# Substitutions in a minibinder against phosphopantetheine adenylyltransferase

The target was phosphopantetheine adenylyltransferase.

Target sequence: MKGSVAVYPGSFDPITNGHVDIISRASKVFDKLVVLIAVNSEKKGLFTLNERCELIREVFKDCPNIEVDSFEGLLVEYLKKRDIPVVIRRLRAVSDFEYEFQMALMNRRIYSGVETFFMASSENCSYISSRIVKEIFNLGASISDLAPEAVVTAMNKKFAGPK

Starting binder sequence: SRAAEAEEFLGQADEAINIAKRLIKKVPKPGGFKKELAALRKRVAAVEAAGSDPDKLESVFDDLFRLIRRLFKALQ

The two are predicted to dock like this:
């Protein structure tokens, strides 16, 4: 889609191979993809905002059409300010489509210029989440199949690797 | 998986809370809505601390979406 821009929002704490699956595929469909970190200042993440940005940039350093940005507050206000018409939501086997559908309707009611595109997870990525990555890491098992190498390195450095 | 399901629900709850927060700033009488949202945020935190039971998270979502619909009506 020529001249097209989409946003893929999430916490990315950390970015996983499930996120990479969607980001890689969406970057081939849209001219520009913004990987958009949703900041919740009331919760302490595993990684700081700067760390999350640096990890995502490192993972996609060879992909010039992928941008990283962050926002706090309402997604549709971010989209409206930048005149971005597309938000991408991941769907996987455990996703509650009814709630995603209601969120899409509420977002359009606030900003009528937004369209929500749903992308199905690849079969081998549908179970992967940041939460699962953290759990497996804390059990002392390898996360190399679940997260990019930059994330594996950053997890080991930050926490000295659990046994 | 249970962990992936909980992550999806918690992410959706955070988004709904942000919508509610923004709408509350725009309504003429926010006090009662602020108290309701604060109670729902405490319920989310409690469910998360207790292991993120999907059924309890679903109940919170229904109440959050009901609050948001009431907020939209109050803005009419």
């Amino acid at each position: 889609m020529k001249g097209s821009v989409a946003v893929y929002p999430g916490s990315f704490d950390p970015i996983t191979n499930g996120h990479v699956d969607i980001i890689s595929r969406a970057s081939k469909v849209f001219d520009k993809l913004v990987v958009l970190i949703a900041v919740n200042s009331e919760k302490k993440g595993l990684f700081t905002l700067n760390e999350r940005c640096e990890l995502i940039r490192e993972v996609f350093k060879d992909c010039p059409n992928i941008e990283v940005d962050s926002f706090e507050g309402l997604l549709v206000e971010y989209l409206k300010k930048r005149d971005i018409p597309v938000v991408i939501r991941r769907l996987r086997a455990v996703s509650d489509f009814e709630y995603e559908f209601q969120m899409a309707l509420m977002n359009r009611r606030i900003y009528s210029g937004v369209e929500t595109f749903f992308m199905a997870s690849s079969e081998n990525c549908s179970y992967i989440s940041s939460r699962i990555v953290k759990e497996i890491f804390n059990l002392g098992a390898s996360i190399s199949d679940l997260a990019p190498e930059a994330v594996v390195t950053a997890m080991n450095k930050k926490f000295a690797g659990p046994k | 998986s249970r962990a992936a399901e909980a992550e999806e629900f918690l992410g959706q709850a955070d988004e709904a809370i942000n919508i509610a927060k923004r709408l509350i700033k725009k309504v003429p009488k926010p006090g009662g809505f602020k108290k309701e949202l604060a109670a729902l945020r405490k319920r989310v935190a409690a469910v998360e601390a207790a292991g993120s039971d999907p059924d309890k998270l679903e109940s919170v979502f229904d109440d959050l979406f009901r609050l948001i619909r009431r907020l939209f009506k109050a803005l009419q």

All structures were computed, and the effects on binding are estimates that have not been tested by experiment.

## R to Y at position 22

Substituting R to Y at position 22, in the binder's first helix, was predicted to boost binding greatly. The arginine had lain against target L74 and formed a salt bridge with target E77. Tyrosine gave up the charge pairing but still touched both residues and also reached target I110. Its ring probably covered the nonpolar L74 and I110 patch better than a flexible, charged chain could. This design became the baseline.

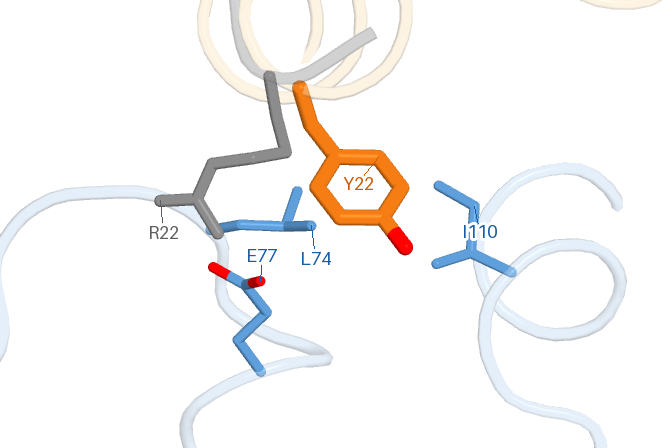
R to Y at position 22, with the old side chain in gray, the new one in orange, and target L74, E77 and I110 in blue. Only one of the repeated predictions is pictured each time, with dashes for its possible hydrogen bonds; the discussion ignores those that don't recur across predictions.

## E to R at position 5

Predicted affinity was about the same after E to R at position 5. The glutamate, in the first helix, had no steady partner, whereas arginine met target V94. Binder E7 regained a salt bridge to target R92 but lost a hydrogen bond to target S129. The baseline was kept.

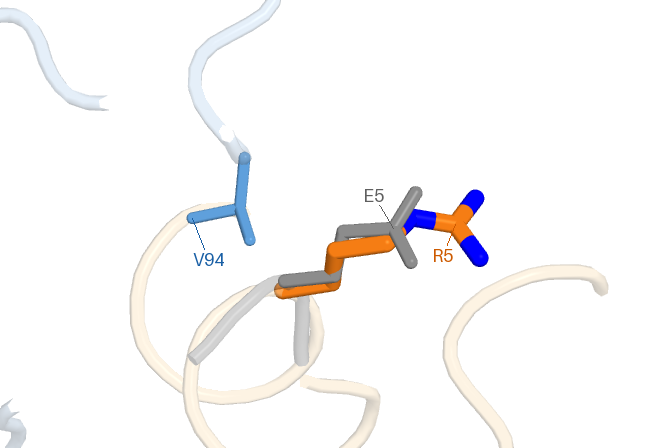
E to R at position 5, beside target V94.

## F to L at position 61

With F to L at position 61, in the third helix, predicted affinity increased. Phenylalanine had touched target Y99 and M103, while leucine touched only Y99. The smaller hydrophobic side chain may have fitted more comfortably beside that ring, although the contacts alone did not explain the gain. The new baseline carried Y22 and L61.

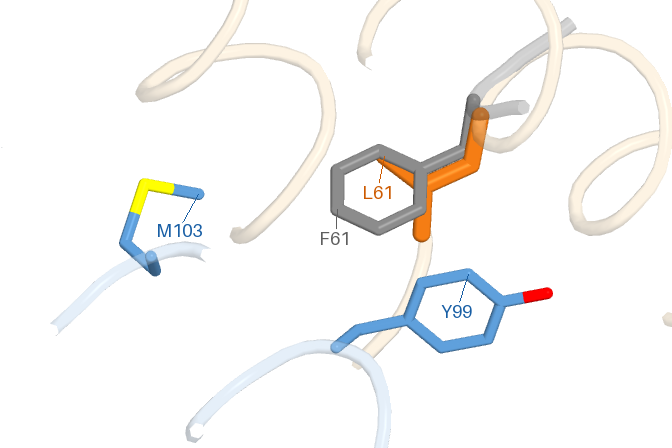
F to L at position 61, with target Y99 and M103.

## A to V at position 3

The substitution A to V at position 3 was predicted to be tolerated, without benefit. Near the start of the first helix, alanine had rested against target R131 and I132. Valine kept these neighbors and extended to target E135, but nonpolar bulk beside a charged residue apparently added little. Alanine was retained.

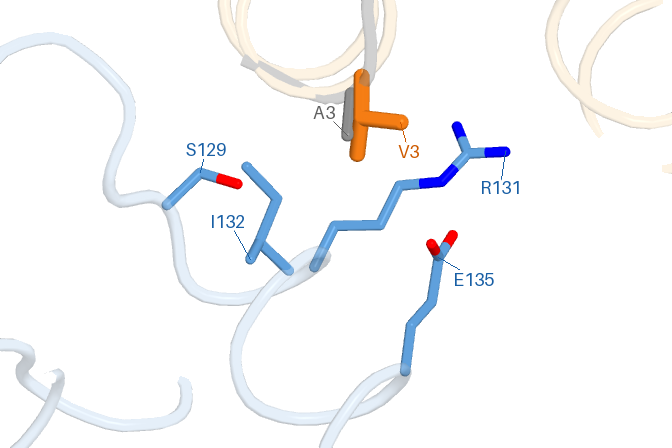
A to V at position 3, among target S129, R131, I132 and E135.

## E to Y at position 7

Predicted binding was far weaker with E to Y at position 7. This first-helix glutamate had formed a salt bridge with target R92 and hydrogen bonds to the backbone of target S130 and R131. Tyrosine could not be placed reliably, so its contacts were uncertain. A carboxylate suits backbone NH groups and a nearby positive charge, and a bulky neutral ring probably could not fill that role. The substitution was discarded.

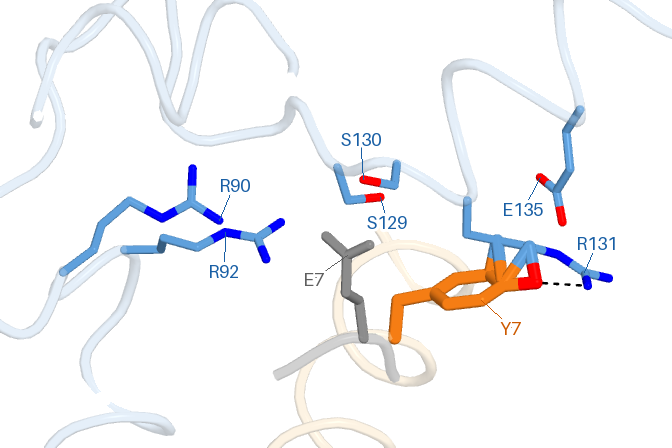
E to Y at position 7, with target residues including R92, S129, S130 and R131.

## D to M at position 62

Changing D to M at position 62 left predicted binding essentially unaltered. From the third helix, aspartate had hydrogen-bonded to target Y99 while lying near the like charge of target E98. Methionine stayed against Y99 but removed both the bond and the repulsion, effects that may have canceled. The baseline stood.

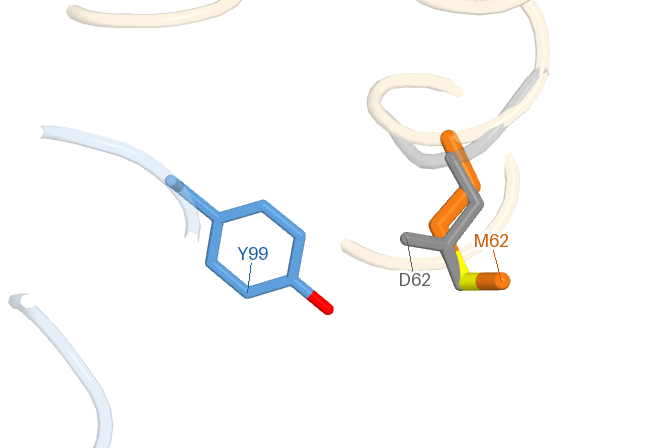
D to M at position 62, next to target Y99.

## I to Y at position 68

In the third helix, I to Y at position 68 was predicted to diminish binding. Both side chains contacted target M106, but with tyrosine present, binder F72 lost touch with target I110, and binder N18 with target L74. The larger, more polar residue may have disturbed the fit along this hydrophobic surface. Isoleucine stayed.

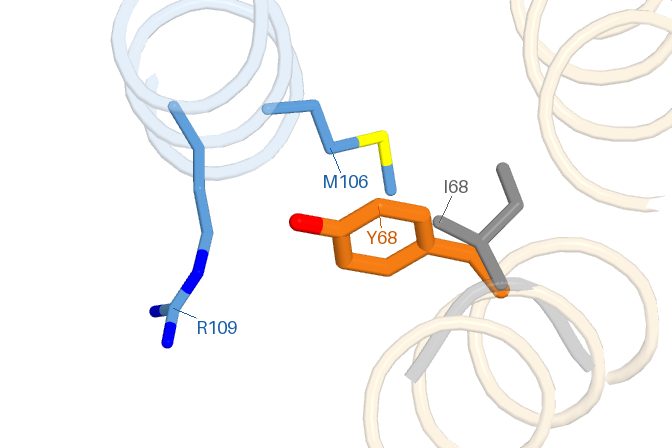
I to Y at position 68, with target M106 and R109.

## D to Y at position 14

The design with D to Y at position 14 roughly matched the baseline in predicted affinity. The first-helix aspartate had made a salt bridge with target K43, whereas tyrosine only grazed target N40 and K43. Binder E48 gained packing against that lysine, perhaps compensating. The substitution was not adopted.

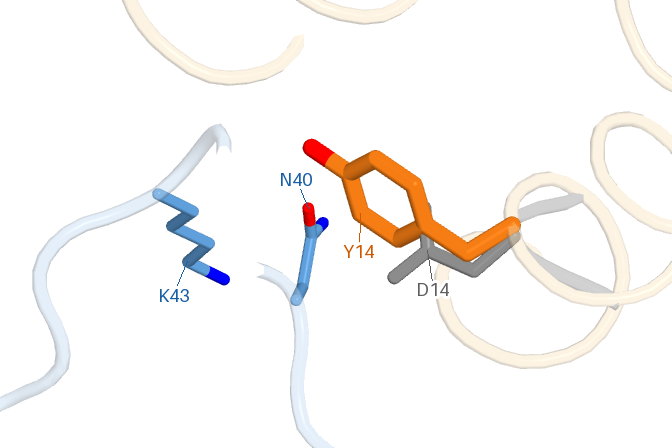
D to Y at position 14, near target N40 and K43.

## R to D at position 69

A charge reversal, R to D at position 69, was predicted to be neutral. Arginine had reached from the third helix to hydrogen-bond with target Q102. The shorter aspartate found no lasting partner, while binder I19 gained contact with target M106. The baseline was unchanged.

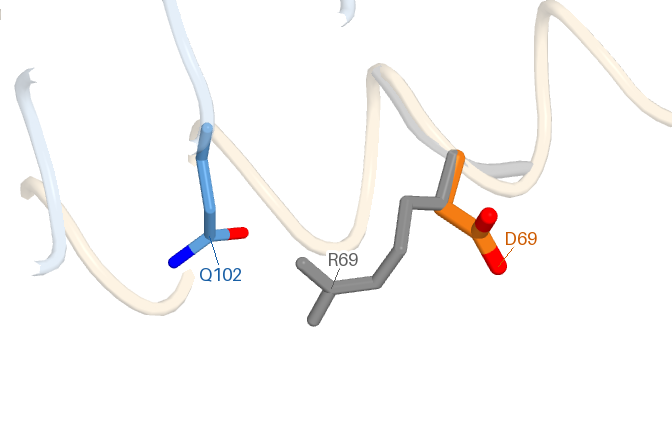
R to D at position 69, with target Q102.

## N to Q at position 18

Predicted affinity hardly moved with N to Q at position 18, in the first helix. Both amides lay against target G73 and L74, but the longer glutamine lacked asparagine's hydrogen bond to the G73 backbone. That bond therefore seemed dispensable, although asparagine was kept.

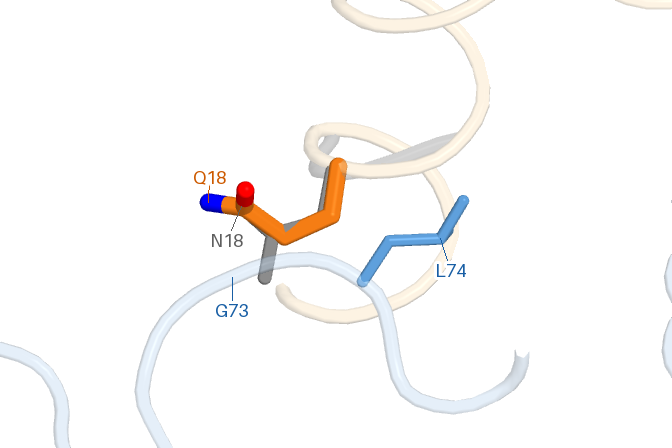
N to Q at position 18, beside target G73 and L74.

## E to R at position 5, with L61 present

On the baseline containing L61, E to R at position 5 again made little difference to predicted binding. Glutamate had only brushed target S95, and arginine held no steady contact, so little was apparently at stake in the exchange. It was not carried forward.

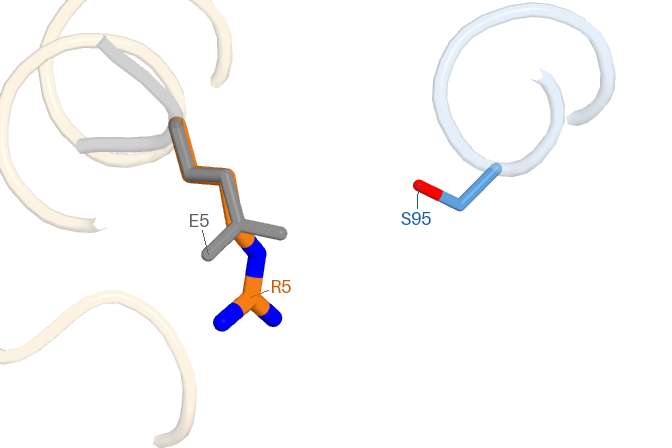
E to R at position 5, near target S95.

## R to S at position 69

Substituting R to S at position 69 was predicted to be tolerated but brought no advantage. As with aspartate, the hydrogen bond to target Q102 disappeared and binder I19 met target M106. Positive, negative and neutral residues had now fared alike, suggesting that charge mattered little here. Arginine remained.

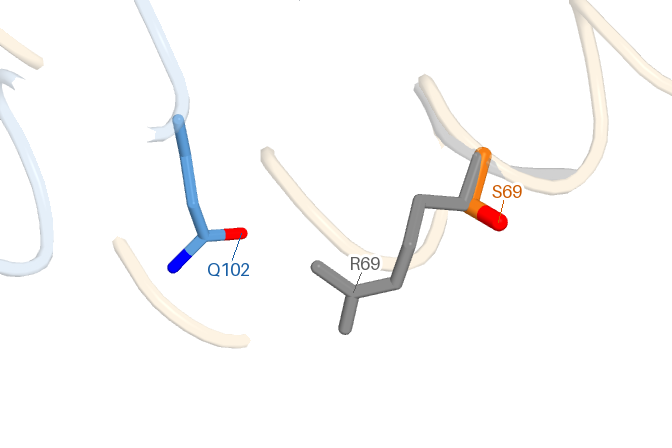
R to S at position 69, with target Q102.

## F to Y at position 33

In the second helix, F to Y at position 33 had no appreciable effect on predicted affinity. Neither ring engaged the target steadily, so the added hydroxyl presumably had nothing to offer the interface. The baseline was retained.

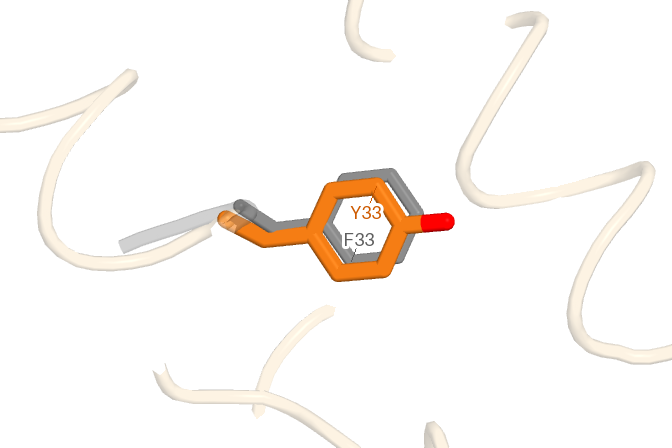
F to Y at position 33, with no target residue near enough to be drawn.

## E to D at position 5 and E to F at position 8

Together, E to D at position 5 and E to F at position 8 were predicted to be advantageous. Binder E8 had formed salt bridges with target R90 and R92, but it also sat close to the acidic target residues D96 and E100. Phenylalanine instead lay against target D96, Y99 and E100. One helical turn away, binder D5 made a salt bridge with target R92, where E5 had merely skimmed target S95.

The pair plausibly replaced repulsion with aromatic packing while preserving a charged partner for target R92. Neither substitution was examined alone, so the gain could not be assigned to either. Both entered the baseline.

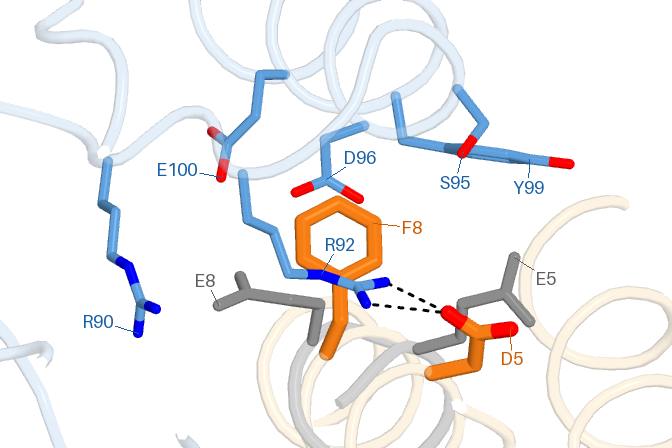
E to D at position 5 and E to F at position 8, with target R90, R92, S95, D96, Y99 and E100.

## D to K at position 62

Predicted binding stayed level after D to K at position 62. Aspartate's hydrogen bond to target Y99 gave way to packing by the lysine chain against the same residue. Like the methionine result, this suggested that the bond was replaceable. The baseline kept D62.

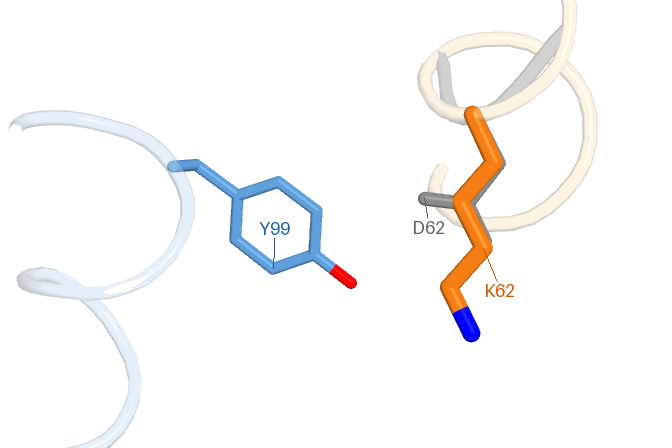
D to K at position 62, next to target Y99.

## R to P at position 41 and L to K at position 61

Combining R to P at position 41 with L to K at position 61 was predicted to be severely damaging. Proline removed the second helix's salt bridge to target E42. Lysine still touched target Y99, but binder F8 and F9 lost contact with that ring, and binder E58 lost its hydrogen bond to it.

Proline can disrupt a helix, and a charge among nonpolar side chains is costly to bury. Either or both could have caused the decline, and neither substitution was kept.

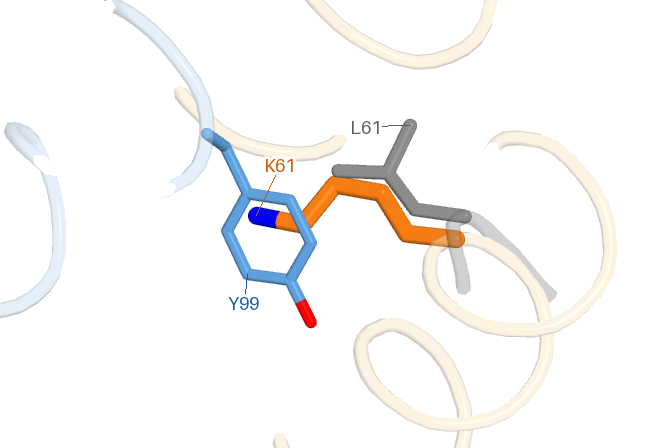
L to K at position 61, beside target Y99.

## E to R at position 58

With E to R at position 58, in the third helix, predicted affinity was much as before. Glutamate had both touched and hydrogen-bonded to target Y99, while arginine preserved only the packing. Contact with the ring thus appeared sufficient with either charge. Glutamate was retained.

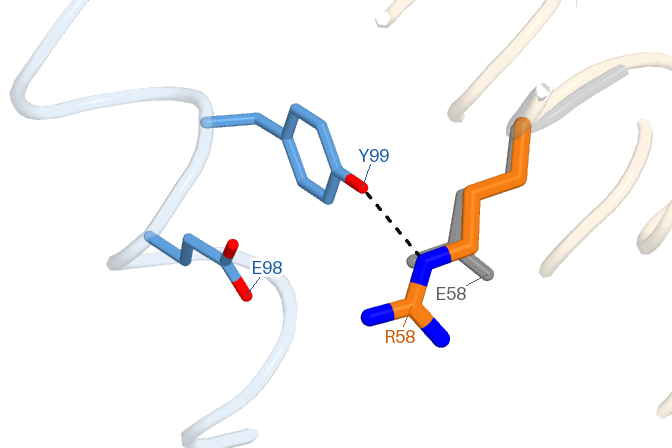
E to R at position 58, with target E98 and Y99.

## A to Y at position 4

The substitution A to Y at position 4 was predicted neither to boost nor to diminish binding. The first-helix alanine had made only glancing contact with target R92, Y127, S129 and I132. Tyrosine settled against R92 and S129 and hydrogen-bonded to target D96. Why these additions brought no benefit was unclear, and the baseline stood.

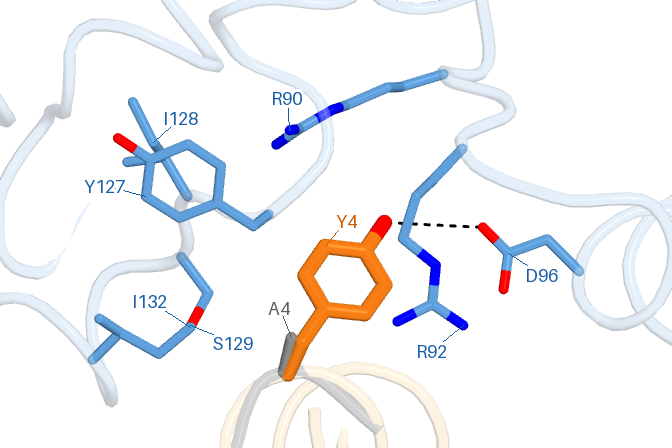
A to Y at position 4, with target residues including R92, D96 and S129.

## The final design

The best design carried E to D at position 5, E to F at position 8, R to Y at position 22 and F to L at position 61. Its predicted binding was far stronger than that of the starting binder, and its interface was modeled with confidence.

Final binder sequence: SRAADAEFFLGQADEAINIAKYLIKKVPKPGGFKKELAALRKRVAAVEAAGSDPDKLESVLDDLFRLIRRLFKALQ

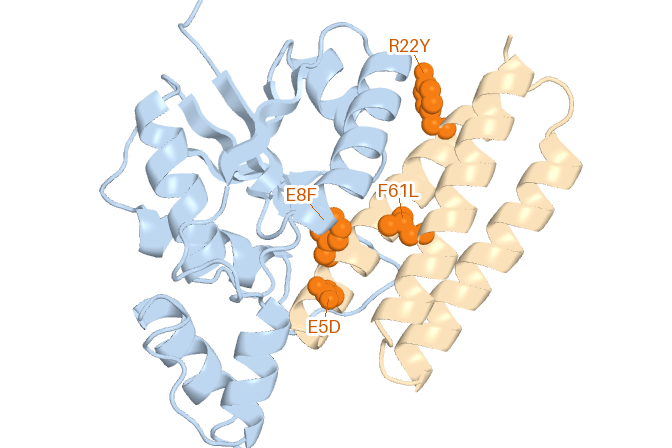
The final complex, with the target in pale blue, the binder in pale orange and the side chains that differ from the start as orange spheres.

## What this target wants from a binder

The predictions favored nonpolar coverage of target L74, Y99, M103, M106 and I110 by the binder's first and third helices. Tyrosine at binder position 22, alongside I19, spanned target L74 and I110 and gave the largest predicted gain. Binder F8, F9, L61 and F65 surrounded target Y99, with leucine preferred to phenylalanine at position 61, while binder I68 and F72 covered target M106.

Among polar residues, the predictions favored glutamate at binder position 7, bonded to the backbone of target S130 and R131. They also favored binder D5 and F8 as a pair, placing an acid by target R92 and an uncharged ring by target D96 and E100. Binder Q12 and E15 paired with target E100 and R89, respectively, but were never varied. Binder positions 3, 4, 14, 18, 33, 58, 62 and 69 tolerated the substitutions tried without improving.

The predictions disfavored tyrosine at binder positions 7 and 68, and the combination of proline at position 41 with lysine at position 61.